Client: The target is L-2-amino-thiazoline-4-carboxylic acid hydrolase from a Gammaproteobacteria bacterium, possibly just one domain: MEPIAYLDRVKIQIEILLPLYRRLRQEIGATRAAELLREAVDEYARGVGAAAAAAPGSSLDRLRSLMPMFVAGAALEVEPLADDARNLAMNVRRCKYAEFFQSIGEPEFGAMITCDMDPPMTAGIGDDLELERSQTILKGGSHCDFRWRAKD

My starting design is a 69-residue minibinder: MEEQEIIKKIIKEVAEKAFKIAKKFGNPKKYKKLKKEFKKALKSNLSDKELVKKAVAFQRKILKILMGK

Predicted structure:
Amino acid sequence: MEPIAYLDRVKIQIEILLPLYRRLRQEIGATRAAELLREAVDEYARGVGAAAAAAPGSSLDRLRSLMPMFVAGAALEVEPLADDARNLAMNVRRCKYAEFFQSIGEPEFGAMITCDMDPPMTAGIGDDLELERSQTILKGGSHCDFRWRAKD
Amino acid sequence: MEEQEIIKKIIKEVAEKAFKIAKKFGNPKKYKKLKKEFKKALKSNLSDKELVKKAVAFQRKILKILMGK
């Protein structure tokens, strides 16, 4: 049996997370609700990165091992820029995660549980791995500008 | 009502709906174990941040049960 694509897993997960977030926003205010959700997602994302760090290879190799999950089902249209021993760089020109969260009127929530996972996940993989990303589609950018680099 | 109690109430209400779904479609042994762990967390003296972290972890475990894991 084929595994469920990550986008479909996200859609299932939000059946619990989104009502929780909406009720928190209503009852304790948007600022406080976002603080609590960001903290929880940050911890989860670091754990995803740490789990990948158990795999052999460099920190970039471990990051590469996660990429098939995110792109599965053509969820991302990727423009590759660099892929070598010290760099993994790409632009994401279309993102079905962004399209989905936009379609349900929750781009801010969507960004918190998808885009905002990337920096803490990177940190979880290894201290020698840096991510620069100045924009994402879900936060209003024309593309997501991923620039991962291995430190010396 | 203190913010922590509001958060616990909301988490409990959302989780009860999720457990109805897991009970209907999921593995009974895993569902019962997860329900026990969740009730224990709600009784503990966790901070607001820790409660929401537990809720996020809880939804991942529900997903595993629904996927037959």

What is the site like?

Consultant: It is mostly helical. The target offers hydrophobic I12, I16, L17, L20, L24, I28, L36 and Y44, alongside polar Q13 and charged R23, R32, E39 and E43. The binder meets them with helices 1 and 3. All structures and binding changes here are computed, not confirmed by measurement.

Client: What does I11Q do in the binder's helix 1?

Consultant: The modelled interaction gets much weaker. I11 only grazes the target's L20, yet with glutamine the binder has no reliable placement. So slight a contact hardly explains that; perhaps a hydrophobic residue here supports the binder's own fold.

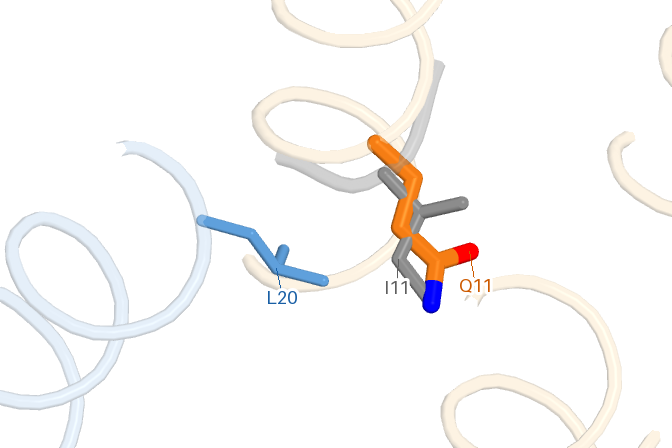
The I11Q replacement near target L20, with the old side chain gray, the new one orange and target residues blue. These views use one predicted model apiece and draw its polar contacts as dashes; the text counts only contacts that most of the models share.

Client: And I7V with I11V, in the same helix?

Consultant: This mutant strengthens the modelled interaction and becomes the reference, the design to beat. V7 keeps the target's L24 but lets go of I28, while V11 still skims L20. Both stay hydrophobic and slightly smaller, which may ease the fit, though neither can be credited alone.

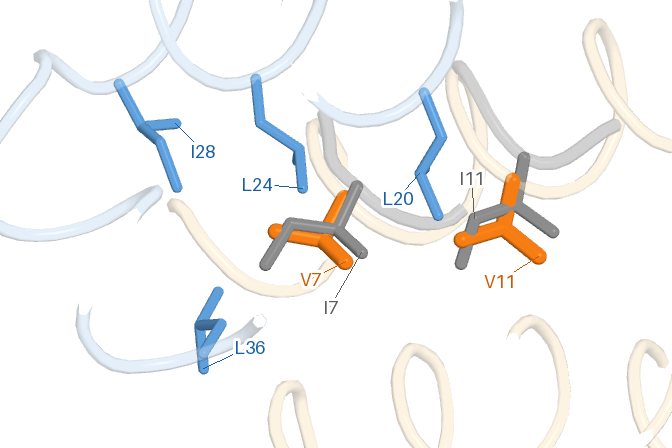
I7V and I11V with target L20, L24, I28 and L36.

Client: What about R60A in helix 3?

Consultant: The modelled interaction gets stronger, so A60 joins the reference. Arginine lies against the target's Q13 and Y44; alanine keeps only Y44, and the binder's V52 gains contact with target A40. Removing a long, charged side chain may let the helix settle better.

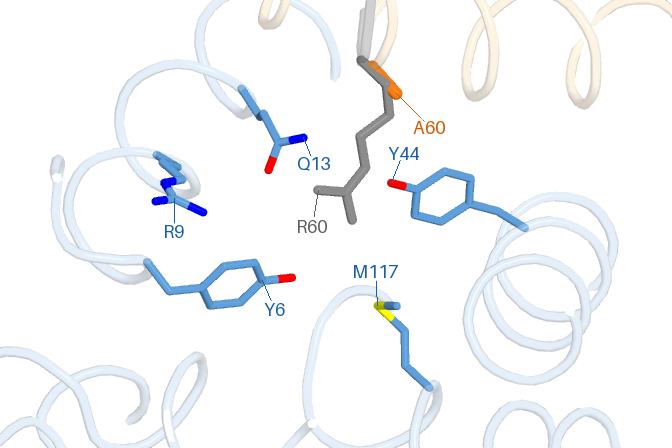
R60A with target R9, Q13 and Y44.

Client: How does E3D with E13M fare in helix 1?

Consultant: It weakens the modelled interaction. The shorter D3 still touches the target's I28 but loses the salt bridge to R32. M13 rests against target R23 without pairing with its charge, and the binder's K49 ends up near the like-charged R32. Lost charge pairing is the likely cost.

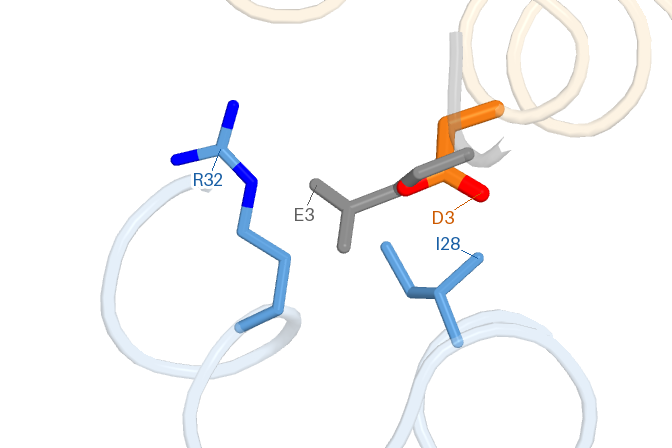
E3D with target I28 and R32.

Client: Suppose I combine V7W in helix 1 with Q59A in helix 3?

Consultant: The modelled interaction becomes far weaker. In the reference, V7 sits against the target's L24, while Q59 hydrogen-bonds to Q13 and leans on I16 and L17. The mutant has no dependable pose. Tryptophan may be too bulky, and alanine cannot make that bond, but the effects cannot be separated.

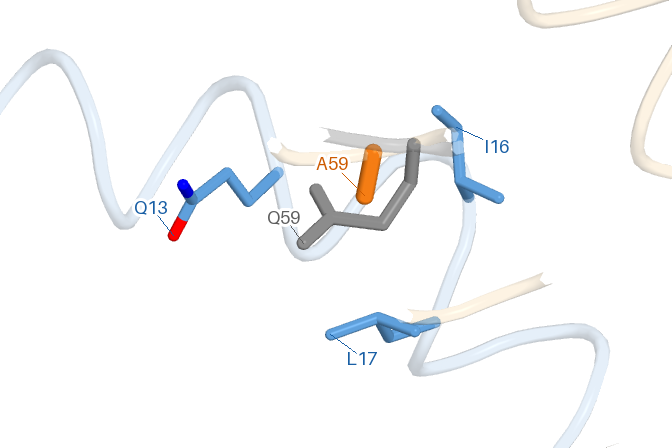
Q59A with target Q13, I16 and L17.

Client: What happens with K49Y and A60K, both in helix 3?

Consultant: They leave the modelled interaction much weaker. Y49 touches the target's L36 and E39 but gives up lysine's salt bridge to E39, and the binder's K53 loses its bridge there too. K60 meets target Y44, as alanine does. The unpaired acid and the return of a long side chain at 60 are both plausible causes.

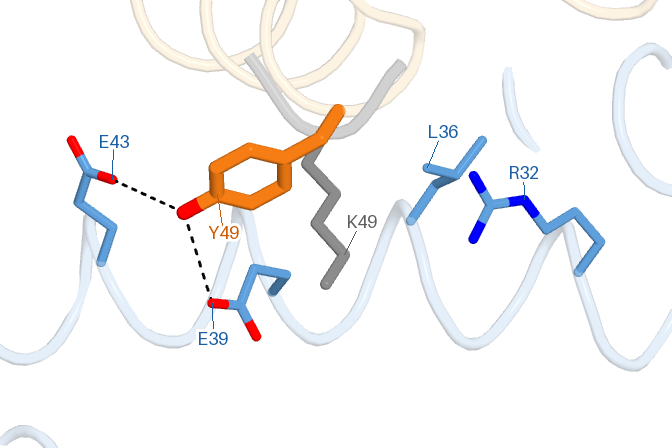
K49Y with target R32, L36, E39 and E43.

Client: And I6L in helix 1 with M67R in helix 3?

Consultant: There is a large drop in the modelled interaction. L6 keeps isoleucine's partners, target E27 and I28. M67 lies along the target's R9, whereas R67 leaves it and merely brushes P3. Repulsion between arginines could be responsible, though the leucine may contribute.

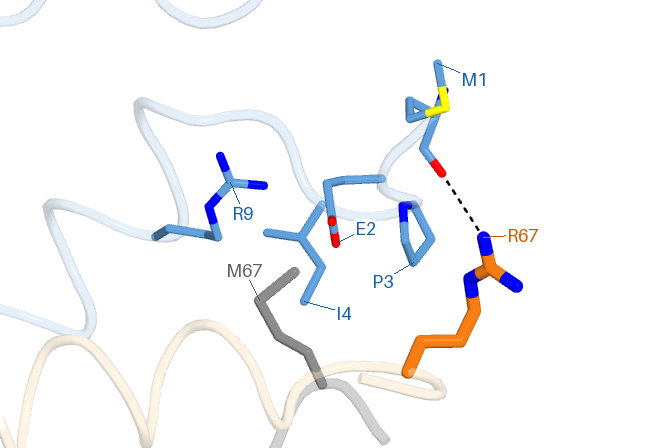
M67R with target P3, I4 and R9.

Client: What about two tyrosines in helix 3, D48Y and V52Y?

Consultant: The modelled interaction is far weaker. D48 normally forms a salt bridge with the target's R32 and touches L36, while V52 fits against L36 and A40. With the tyrosines, no trustworthy arrangement emerges. They remove a charge and probably crowd a snug patch.

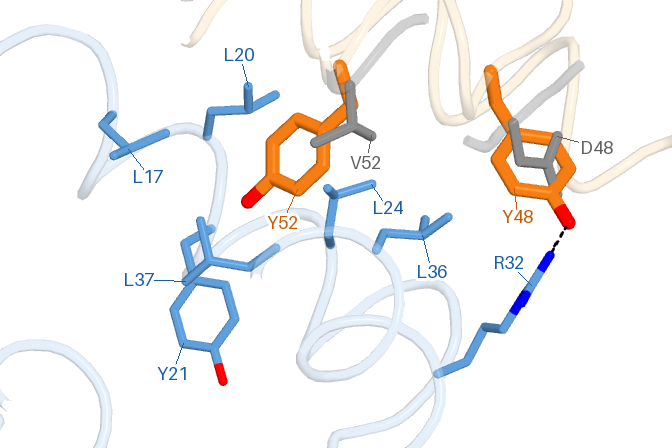
D48Y and V52Y with target L20, L24, R32, L36 and L37.

Client: What does V56I do in that helix?

Consultant: It makes the modelled interaction much weaker. Isoleucine keeps valine's contacts with the target's A40 and Y44 and adds V41, so the contacts don't explain the loss. Touching more of the target is no guarantee of a better fit.

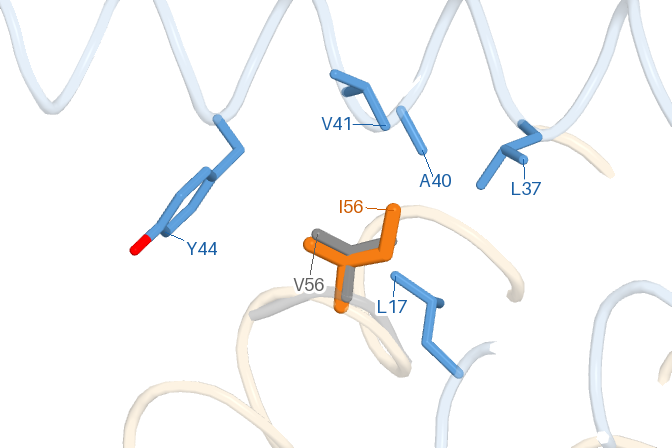
V56I with target L17, L37, A40, V41 and Y44.

Client: How about I10T in helix 1, with K69N at the binder's tail?

Consultant: The modelled interaction weakens. T10 retains the target's R23 and L24 and trades E27 for L20. Neither residue at 69 has a lasting target contact. A polar hydroxyl may be unwelcome among those leucines, but this mutant doesn't isolate it.

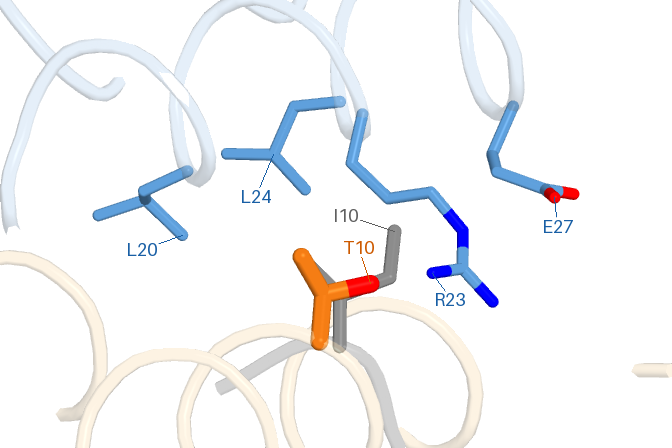
I10T with target L20, R23, L24 and E27.

Client: And K53R with A60S in helix 3?

Consultant: The modelled interaction is essentially unchanged, so the reference stays. R53 preserves lysine's salt bridges to the target's E39 and E43. S60 adds a hydrogen bond to target Y44, while the binder's K49 loses its bridge to E39. These changes may offset each other.

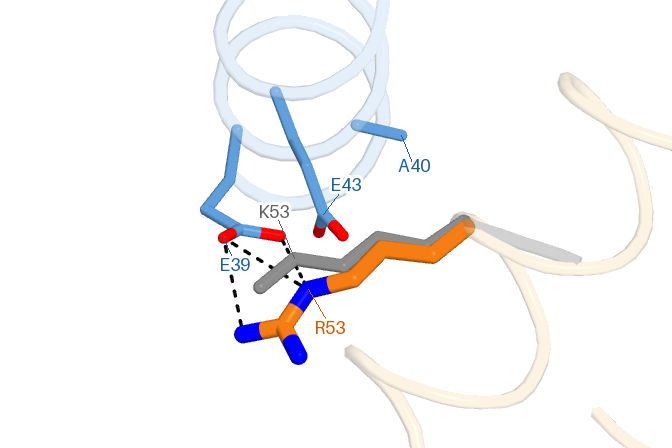
K53R with target E39, A40 and E43.

Client: What does Q59S do in the same helix?

Consultant: It gives a stronger modelled interaction and enters the reference. Serine keeps glutamine's hydrogen bond to the target's Q13 and its contacts with I16 and L17, while pressing less on Q13. It seems to do the same polar job in less space.

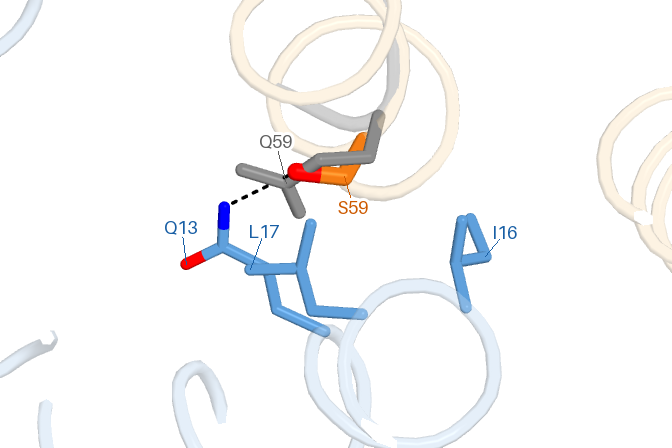
Q59S with target Q13, I16 and L17.

Client: What about I6K and E13D in helix 1?

Consultant: The modelled interaction holds about level, and neither is kept. K6 still touches the target's I28 and swaps isoleucine's contact with E27 for a hydrogen bond to its backbone. D13 maintains the salt bridge to target R23, and the binder's V7 picks up I28. Either acid appears to serve at 13.

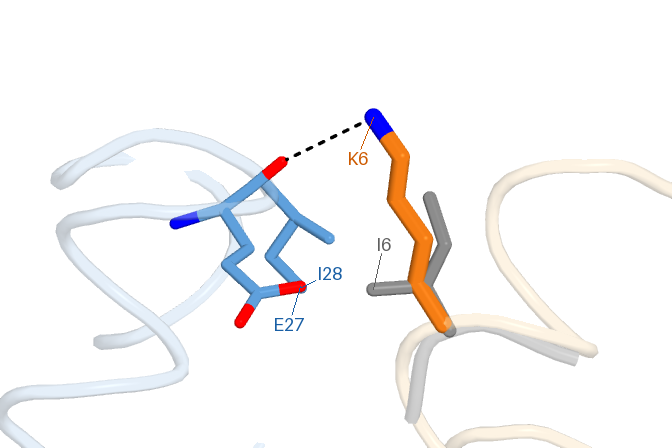
I6K with target E27 and I28.

Client: Suppose V56I is paired with L63A, also in helix 3?

Consultant: The modelled interaction gets stronger, and both are carried forward. I56 again adds the target's V41, while A63 keeps R9 and I12 but releases Q13. The binder's I10 gains target L20, its K49 switches from target E39 to E43, and its K53 loses E39. Smaller neighbours may let the helix accommodate isoleucine. However, both S59 and A63 are new since V56I alone, so the reversal cannot be assigned to either.

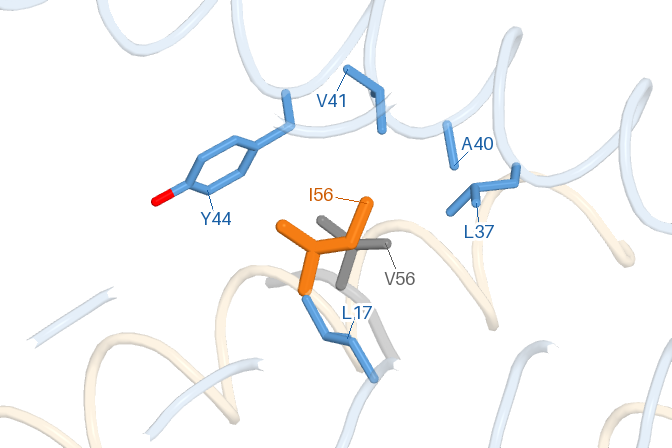
V56I with target L17, L37, A40, V41 and Y44.

Client: And A63F from there?

Consultant: A weaker modelled interaction results. Phenylalanine keeps the target's R9 and I12 and reaches I4, but the binder's M67 loses R9 and I12. The ring apparently gains its contact at a neighbour's expense, so alanine stays.

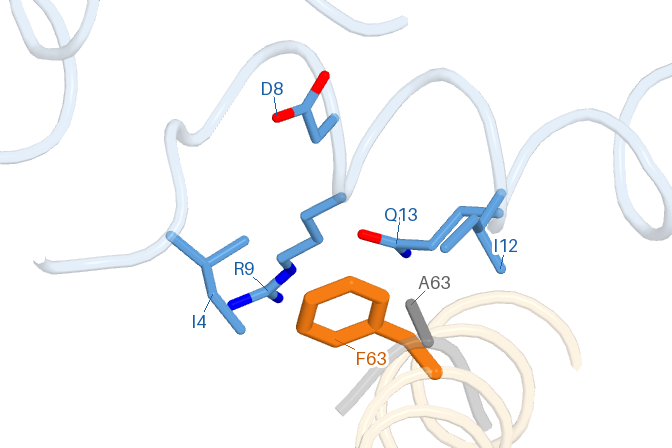
A63F with target I4, D8, R9, I12 and Q13.

Client: What about L42M in helix 2 with A57Y in helix 3?

Consultant: Together they strengthen the modelled interaction, and both join the reference. Residue 42 has no persistent target contact either way, and Y57 only skims the target's Y44, which alanine rests against. The binder's K64 gains target R9 as A63 loses it, and its K69 reaches target I4. The direct contacts don't explain the gain; a shift of helix 3 might.

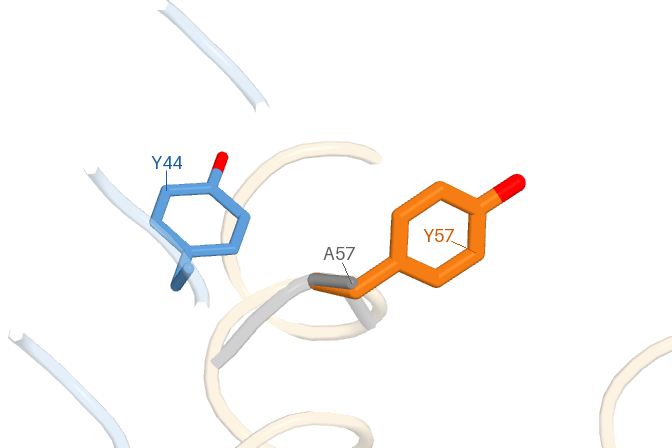
A57Y with target Y44.

Client: Which design is best overall?

Consultant: That last mutant, carrying I7V, I11V, L42M, V56I, A57Y, Q59S, R60A and L63A. Its modelled interaction is far stronger than the starting design's, and its interface is predicted with confidence. The sequence is: MEEQEIVKKIVKEVAEKAFKIAKKFGNPKKYKKLKKEFKKAMKSNLSDKELVKKAIYFSAKIAKILMGK

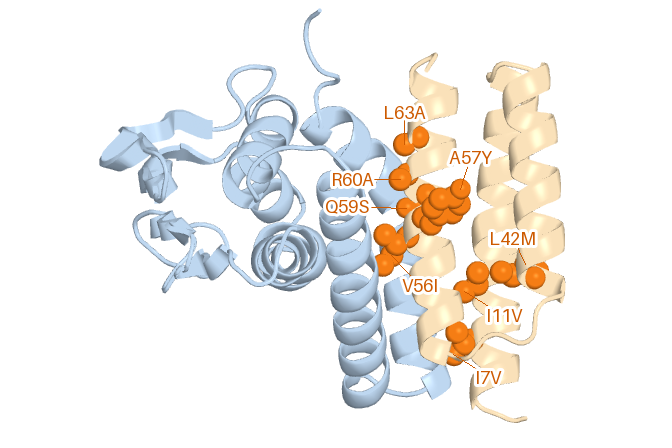
The whole final complex, with the target pale blue, the binder pale orange and side chains that differ from the start as orange spheres.

Client: So what does this target want from a binder?

Consultant: The predictions favor a hydrophobic face of modest side chains. The binder's V7, I10 and V14 cover the target's I16, L20 and L24, while its V52 and I56 cover L37, A40, V41 and Y44. Isoleucine at 56 is favored only in the version with smaller residues at 59 and 63. Serine suits 59, where it bonds to target Q13, and alanine suits 60 and 63. Binder position 11 should stay hydrophobic, and M67 lies well along target R9 and I12.

Around that face, they favor complementary charges: acids at binder positions 3 and 48 for the target's R32, an acid at 13 for R23, and bases at 49 and 53 for the E39 and E43 patch.

They disfavor glutamine at binder position 11 and phenylalanine at 63. On less certain evidence from paired replacements, avoid aromatics at 7, 48, 49 and 52, threonine at 10, arginine at 67, and removing the charges that meet the target's arginines.